# Interface substitutions in a minibinder against N-alpha-acetyltransferase 60

Target, N-alpha-acetyltransferase 60 from Agaricales (possibly a single domain): MAPKDSIAIRPFISADMPQLQELHSALIPVPYPSSFFLNQLIQSNHLCLVAHDTSLVQGPVAFVTASLRKQGDMDQHIQLLTLGVLPSHQSKGLARRLVLQVVAALNPSGGQISVHTHVCTTNTPGQHFYESLGMRLRMQDHHPVIARNVYSYSTRSRPHVQALPNHEQDLFRSRDAYFMEGRIQGY

Starting minibinder, 68 residues: MTNEEALEQNRELLEFLKKKYREKAGEEPERKFFEGDDFYSLPDELIEKVDRIIDENLPEFLEAFENR

Predicted starting complex, target first:
């Protein structure tokens, strides 16, 4: 009988930086600079959670980063920045756990809050995942809103599609993203 | 490691990197990065310098911390 739950989720700490950077590179072909990760430790409105499998002697197997943003008087939302789960740990509800926990931590008063994300137009599994959380494509004039070149960074930011964990589909073939949003209660 | 120990390690890292960055870049650039509210609006050249300082000094910091 497998343990009920060998997954431990906690905030990202400085000791995680090398392994988290490697995990991001393995799962997301767009490079994220060291300062992005350090910023998660500096800014009180940002949070990165990491998941470890305590049955293994290895580094983190999943992560989520998000920021709480405020525009206007009552216009608060949480922006999901990165989310990834190693193939060995996918399809076990871990991504959902991470999103719900980071939302809860960034919205301590509780209740539902607007959550926003960008998802690559070719990342169909990611789109379905966000839909399962109650998020929908933002629409304008009956067409999805598209952010162009979201994944086009500096010349040192070459995508590494061969390193993607999803062997059935190139999740990042397009540099364009849909905007998805919805109200989510964290837990 | 406990959450309290993790938070203390994070504070020590931030203080260490602030010192290194101020030594190389000066007080104003250090303040803009470490005390600023909007990471995504910072100039690319400031970000690149911070990245270099982190990459050059993080291994030394982590090794020293593990040896405590």
């Amino acid at each position: 009988m497998a343990p009920k739950d060998s997954i431990a989720i906690r905030p990202f700490i400085s000791a995680d930086m090398p392994q988290l950077q490697e995990l991001h590179s393995a799962l997301i072909p767009v490079p994220y600079p060291s300062s992005f990760f350090l910023n998660q430790l500096i800014q009180s409105n940002h949070l990165c959670l990491v998941a470890h499998d305590t049955s293994l002697v290895q580094g983190p197997v999943a992560f989520v980063t998000a920021s709480l943003r405020k525009q206007g008087d009552m216009d608060q939302h949480i922006q999901l920045l990165t989310l990834g789960v190693l193939p060995s740990h996918q399809s076990k509800g871990l991504a959902r756990r991470l999103v719900l926990q980071v939302v809860a931590a960034l919205n301590p008063s509780g209740g539902q809050i607007s959550v926003h994300t960008h998802v690559c137009t070719t990342n169909t599994p990611g789109q379905h995942f966000y839909e399962s959380l109650g998020m929908r494509l933002r629409m304008q004039d009956h067409h999805p809103v598209i952010a162009r070149n979201v994944y086009s960074y500096s010349t040192r930011s070459r995508p590494h599609v061969q390193a993607l964990p999803n062997h059935e589909q190139d999740l990042f073939r397009s540099r364009d993203a849909y905007f998805m949003e919805g109200r989510i209660q964290g837990y | 490691m406990t959450n309290e120990e993790a938070l203390e390690q994070n504070r020590e890292l931030l203080e260490f990197l602030k010192k290194k960055y101020r030594e190389k870049a000066g007080e104003e650039p250090e303040r803009k990065f470490f005390e600023g509210d909007d990471f995504y609006s910072l100039p690319d050249e400031l970000i690149e310098k911070v990245d270099r300082i982190i990459d050059e000094n993080l291994p030394e910091f982590l090794e020293a911390f593990e040896n405590r």

The target site combined hydrophobic side chains, including Ile13, Met17, Phe36, Leu38, Leu41 and Ile42, with polar ones such as Ser14, Ser34, Ser35, Asn39, Gln40 and Arg156. All structures and changes in binding were computed, and none was checked by experiment. Each trial modified the binder and was compared with the running best, initially the starting design.

## The central loop and flanking helices

Trial 1 tested Phe34→Ile + Phe39→Asn + Ile54→Val. Phe34 had grazed target Leu38 and Ile42, Phe39 had rested on target Ser35, Phe36 and Asn39, and Ile54 on target Ser34, Ser35 and Leu38. Predicted binding was reduced. The variant could not be placed reliably, and its smaller side chains may together have buried less surface.

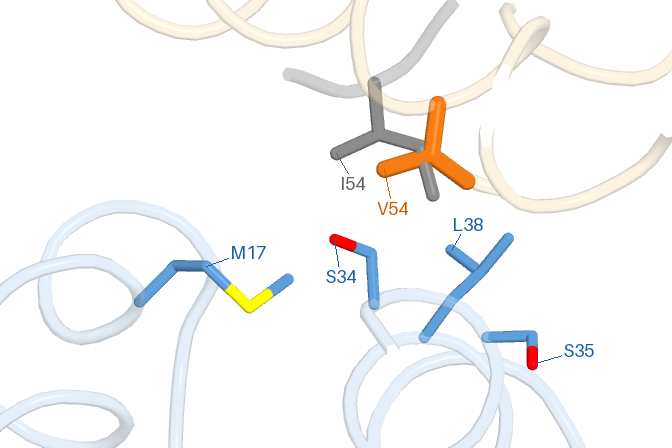
Ile54→Val near target Met17, Ser34, Ser35 and Leu38, with the old side chain gray, the new one orange and target residues blue. Each close-up shows one of several predicted models, with close polar atoms joined by dashes; the text goes by what most predictions agree on, which may be fewer bonds.

Trial 2 combined Gln9→Lys + Asn10→Glu + Gly36→Asp. Gln9 and Asn10 had hydrogen-bonded to target Ser14, Asn10 had also touched target Leu41, and the Gly36 backbone had bonded to target Gln43. Predicted affinity decreased sharply, and no dependable complex emerged. Charged groups may have been poor replacements for neutral hydrogen-bonding partners.

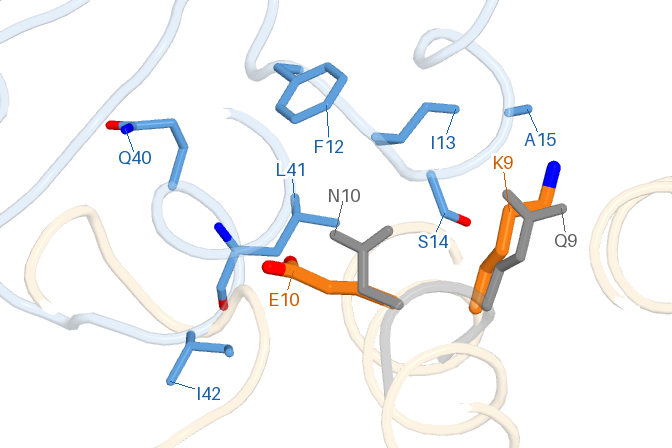
Asn10→Glu and Gln9→Lys, overlaid on the earlier pose near target Ser14 and Leu41.

In trial 3, Gln9→Trp + Leu14→Val + Phe39→Val again altered the residues facing target Ser14 and Phe36, along with a leucine lying against target Leu38 and Ile42. The modelled interaction got weaker and its geometry was uncertain. The short valines possibly failed to reach their partners, although the bulky tryptophan could also have been responsible.

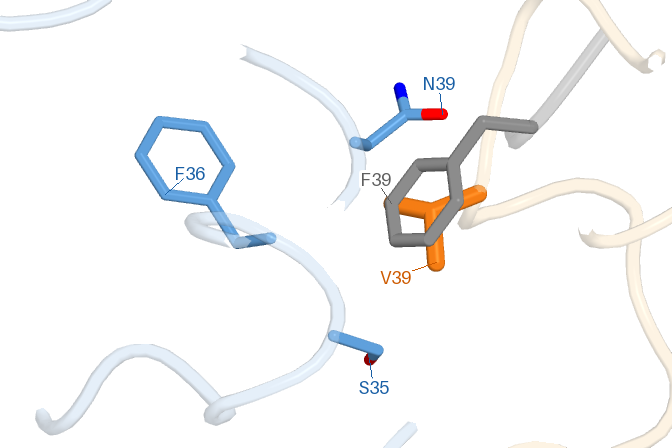
Phe39→Val beside target Ser35, Phe36 and Asn39.

Trial 4 introduced Ala25→Tyr at a helix 1 position with no persistent target contact. The substitution was predicted to be helpful and entered the running best. Tyr25 made no lasting contact either, but binder Val50 now met target Ser35. The effect may have been indirect, since the contacts at position 25 did not explain it.

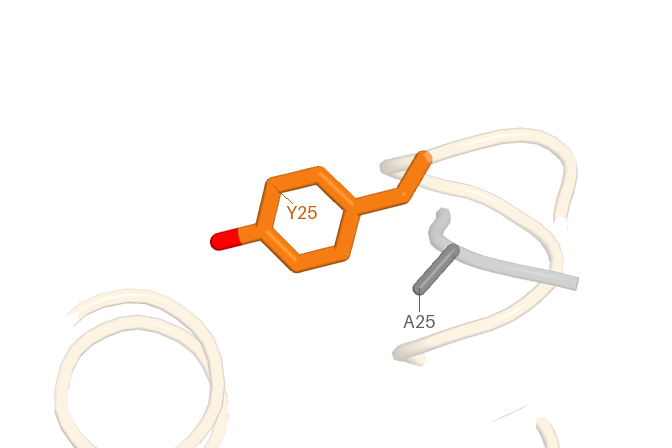
Ala25→Tyr, with no target residue near enough to be drawn.

Trial 5 tested Tyr40→Asn + Leu42→Met + Asp51→Glu. Tyr40 had leaned on target Leu81, Leu42 had brushed target Arg156, and Asp51 had hydrogen-bonded to the backbone and side chain of target Ser35. Predicted binding was greatly reduced, with no credible placement. Removing the aromatic ring or extending the carboxylate beyond its partner could each have contributed.

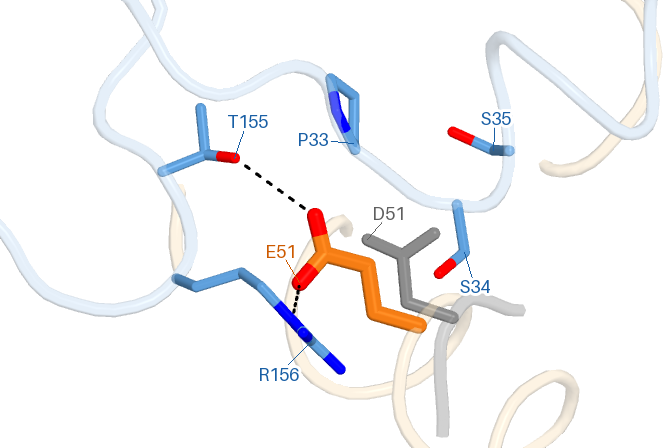
Asp51→Glu near target Ser34, Ser35 and Arg156.

Trial 6 paired Gly36→Ser + Leu46→Ile. The glycine backbone had bonded to target Gln43, while Leu46 had no regular target partner. Predicted affinity increased, and both substitutions were carried forward. Ser36 only skimmed target Asn39 and Gln43, and Ile46 remained unengaged. The backbone of binder Glu35 now bonded to target Gln43, while binder Phe33 lost contact with target Ser35, Leu38 and Gln43. The loop may have settled more favorably, but neither substitution was tested alone.

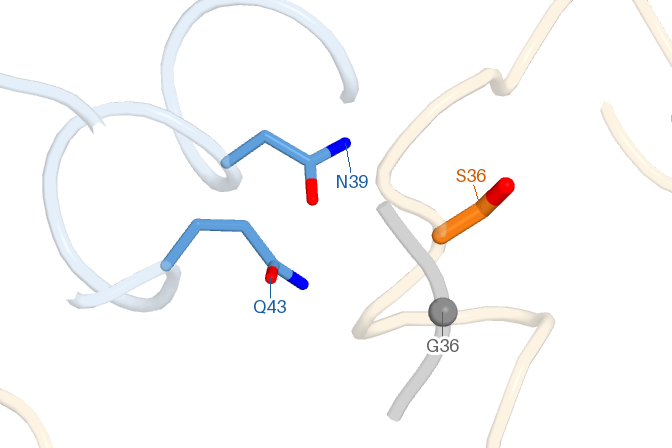
Gly36→Ser near target Asn39 and Gln43, with the old binder overlaid on the new pose.

## Helix 1 and the loop around Tyr40

Trial 7 introduced Ala6→Ile + Lys32→Glu + Phe39→Pro. Of the old residues, only Phe39 had a consistent contact, by then with target Pro33. The modelled interaction got stronger, making this variant the running best. Ile6 packed against target Ile13 and Pro39 against target Asn39, while Glu32 found no steady partner. Binder Phe33 regained target Ser35, and binder Tyr40 formed a hydrogen bond to target Gln40. Added hydrophobic contact and a stiffer loop were both plausible contributors.

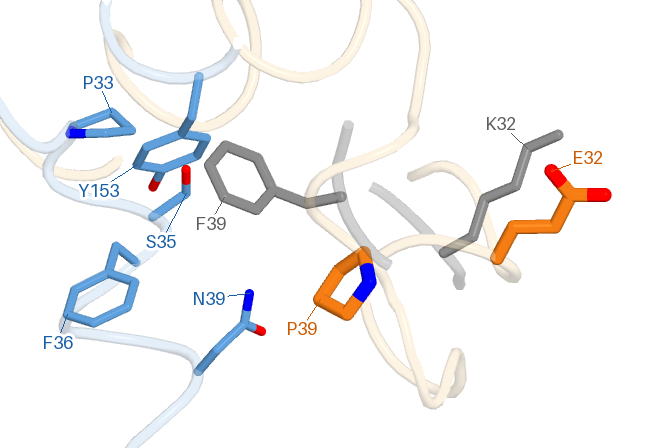
Phe39→Pro and Lys32→Glu, shown with target Pro33, Phe36 and Asn39.

In trial 8, Asn3→Leu replaced a helix 1 residue that had not steadily engaged the target. Predicted binding was essentially unchanged, and the substitution was not kept. Leu3 was similarly unengaged, so its hydrophobic surface probably had little to cover.

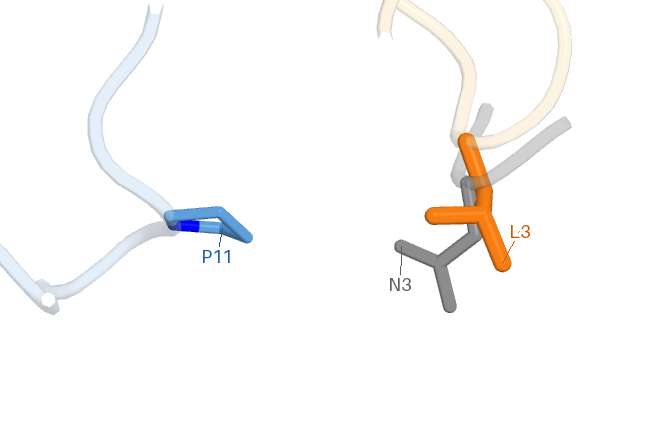
Asn3→Leu, shown with target Pro11.

Trial 9 combined Asn10→Leu + Arg52→Glu. In the running best, Asn10 lay against target Leu41 and hydrogen-bonded to its backbone, whereas Arg52 had no stable target contact. The pair was predicted to be very harmful. Leu10 touched target Leu41 and Ile42, but its side chain could not supply the hydrogen bond. Binder Pro39 also lost target Asn39, and binder Tyr40 lost target Phe36 and Gln40, suggesting a disturbance that reached the loop.

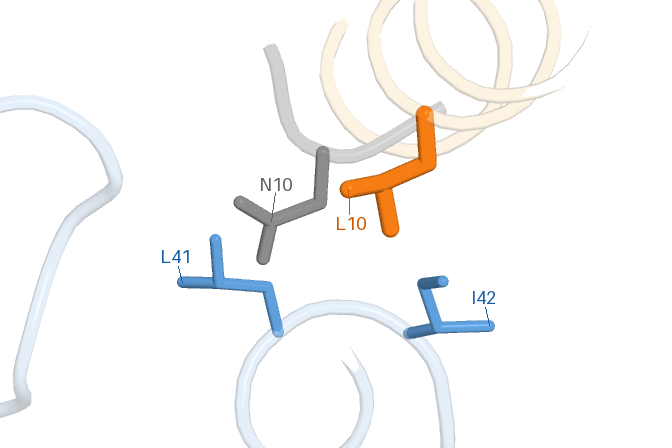
Asn10→Leu beside target Leu41 and Ile42.

## Contacts with target Leu38, Tyr153 and Arg156

Trial 10 tested Leu13→Ile + Tyr40→Phe + Val50→Ile. Leu13 had rested on target Leu38, and Val50 had grazed target Ser35. Tyr40 had packed against target Phe36 and Tyr153 while hydrogen-bonding to target Gln40 and His46. Predicted affinity decreased greatly, leaving no trustworthy arrangement. Loss of the tyrosine hydroxyl was a plausible cause, but it could not be separated from the effects of the new isoleucines.

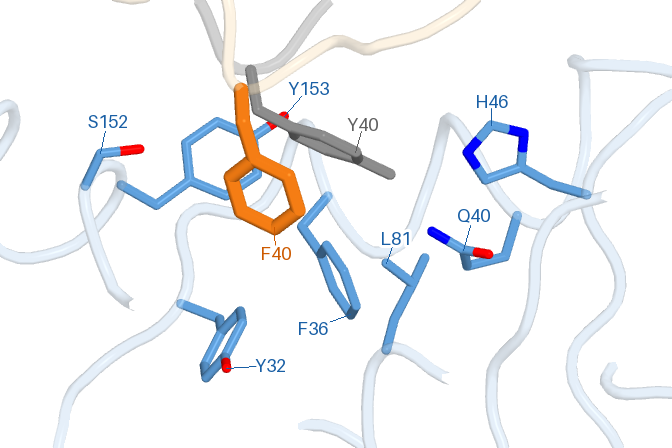
Tyr40→Phe among target Phe36, Gln40, His46 and Tyr153.

Trial 11 comprised Leu13→Glu + Phe33→Leu + Asp44→Met. Leu13 and Phe33 had contacted target Leu38 and Ser35, respectively, and Asp44 had formed a salt bridge with target Arg156. The modelled interaction got much weaker, and the binder's position was unresolved. A charge beside a hydrophobic patch and the removal of an ion pair may both have been costly.

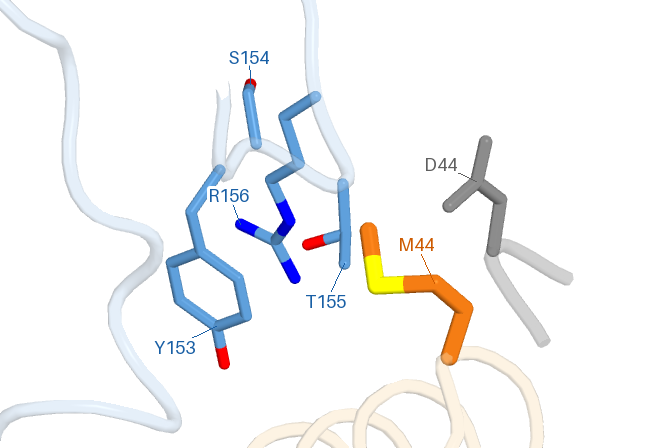
Asp44→Met near target Tyr153 and Arg156.

## Helix 1 against target Leu41 and Ile13

Trial 12 made Asn10→Leu alone, replacing the amide bonded to the backbone of target Leu41. Predicted binding was greatly reduced, so the Arg52 substitution of trial 9 was not needed for such a loss. Leu10 still touched target Leu41, but binder Tyr40 lost target Phe36 and Gln40, and binder Leu62 lost target Ala15. The asparagine's hydrogen bond probably helped align the wider interface.

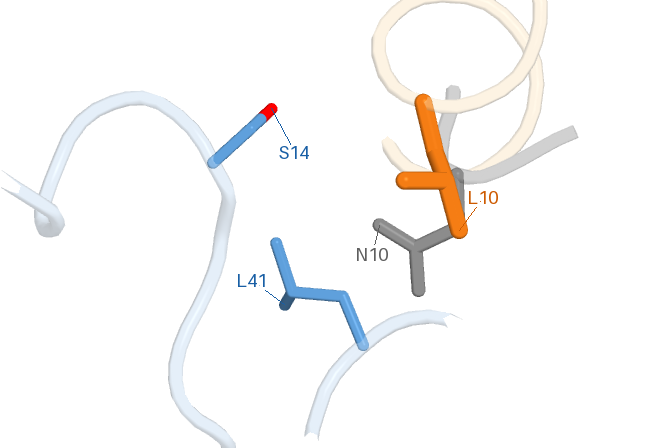
Asn10→Leu near target Ser14 and Leu41.

In trial 13, Asn10→Glu + Leu13→Glu changed the partners of target Leu41 and Leu38. Predicted affinity decreased steeply, and no reliable complex was obtained. Glutamate cannot normally donate a side-chain hydrogen bond, and burying carboxylates against these leucines was probably unfavorable.

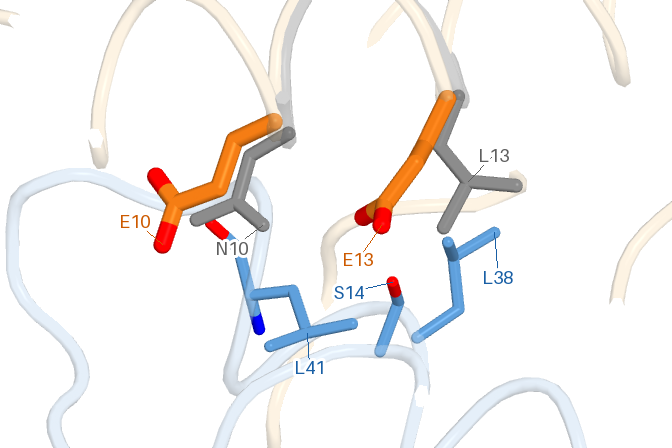
Asn10→Glu and Leu13→Glu, overlaid on the earlier pose near target Ser14, Leu38 and Leu41.

Trial 14 tested Ile6→Leu, exchanging the residue packed against target Ile13 for its isomer. This was predicted to be strongly harmful. Leu6 still reached target Ile13, but the bond from binder Tyr40 to target Gln40 disappeared. Side-chain shape appeared to matter beyond hydrophobicity, although the contacts did not fully explain the size of the effect.

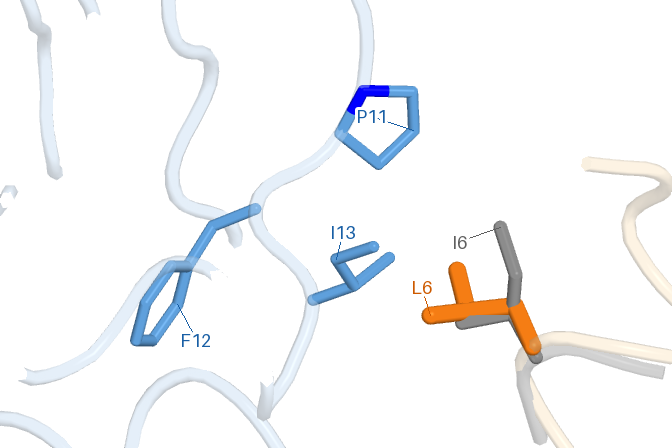
Ile6→Leu beside target Pro11, Phe12 and Ile13.

Trial 15 combined Ile6→Glu + Ser36→Asp + Pro39→Phe. Ile6 and Pro39 had lain against target Ile13 and Asn39, and Ser36 had brushed target Gln43. The modelled interaction got far weaker. Glu6 and Asp36 made only glancing contacts, and Phe39 met target Ser35. Binder Glu35 and Asp37 gained target Gln43 and His46, but binder Phe33, Tyr40 and Leu62 lost target Ser35, Gln40 and Pro18, respectively. Poorer packing at position 6 and a rearranged loop may have shared responsibility.

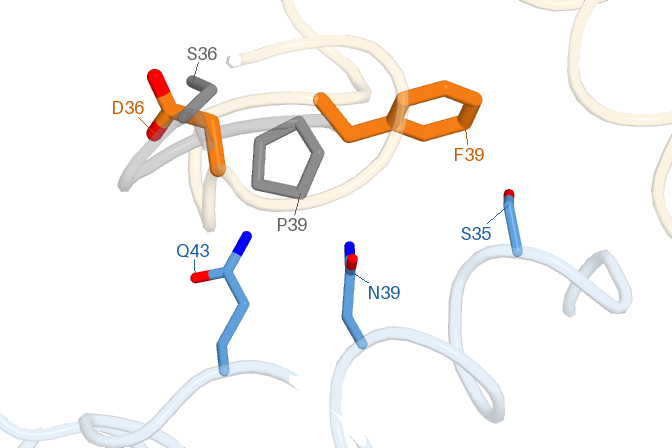
Pro39→Phe and Ser36→Asp near target Ser35, Asn39 and Gln43.

## Helix 3 near target Ser14

Trial 16 introduced Phe61→Leu, where the ring had only just reached target Ser14. Predicted binding was reduced. Leu61 had no sustained target contact, although binder Ile47 gained one with target Pro33. The ring may have supported the binder's own packing, as its faint target contact offered little explanation.

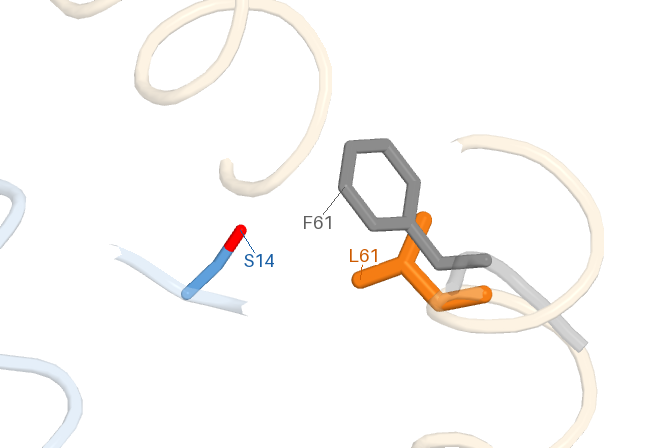
Phe61→Leu, shown with target Ser14.

## The whole interface

The best design overall was that of trial 7: MTNEEILEQNRELLEFLKKKYREKYGEEPEREFFESDDPYSLPDEIIEKVDRIIDENLPEFLEAFENR

It carried Ala6→Ile + Ala25→Tyr + Lys32→Glu + Gly36→Ser + Phe39→Pro + Leu46→Ile. Its predicted binding was greatly improved over the start, and its interface was modelled with confidence.

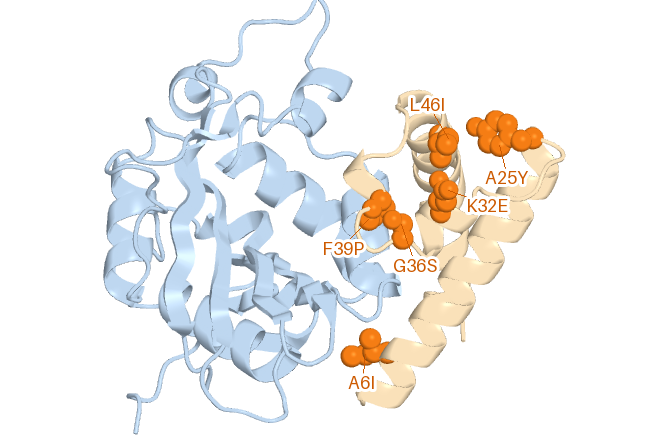
The final complex, with the target pale blue, the binder pale orange and side chains that differ from the start as orange spheres.

On binder helix 1, the predictions favored isoleucine at position 6 against target Ile13 and a hydrogen-bonding asparagine at position 10 against target Leu41. Single substitutions supported both, as well as Tyr25 and Phe61, which had little or no target contact. Leucines at positions 13, 14 and 17 covered target Leu38 and Ile42.

Elsewhere the evidence came from combined substitutions or contacts alone. The favored loop had proline at position 39 and tyrosine at position 40, offering a ring to target Phe36 and Tyr153 and hydrogen bonds to target Gln40 and His46. Helix 3 presented aspartates at positions 44, 51 and 55 to target Arg156, Ser35 and Ser34, with hydrophobic packing from positions 54, 58 and 62.

The predictions argued most clearly against leucine at binder positions 6 and 10. More tentatively, they disfavored acidic residues at positions 6, 10, 13 and 36, replacement of Tyr40, Asp44 or Asp51, and changes that broke the bond between binder Tyr40 and target Gln40.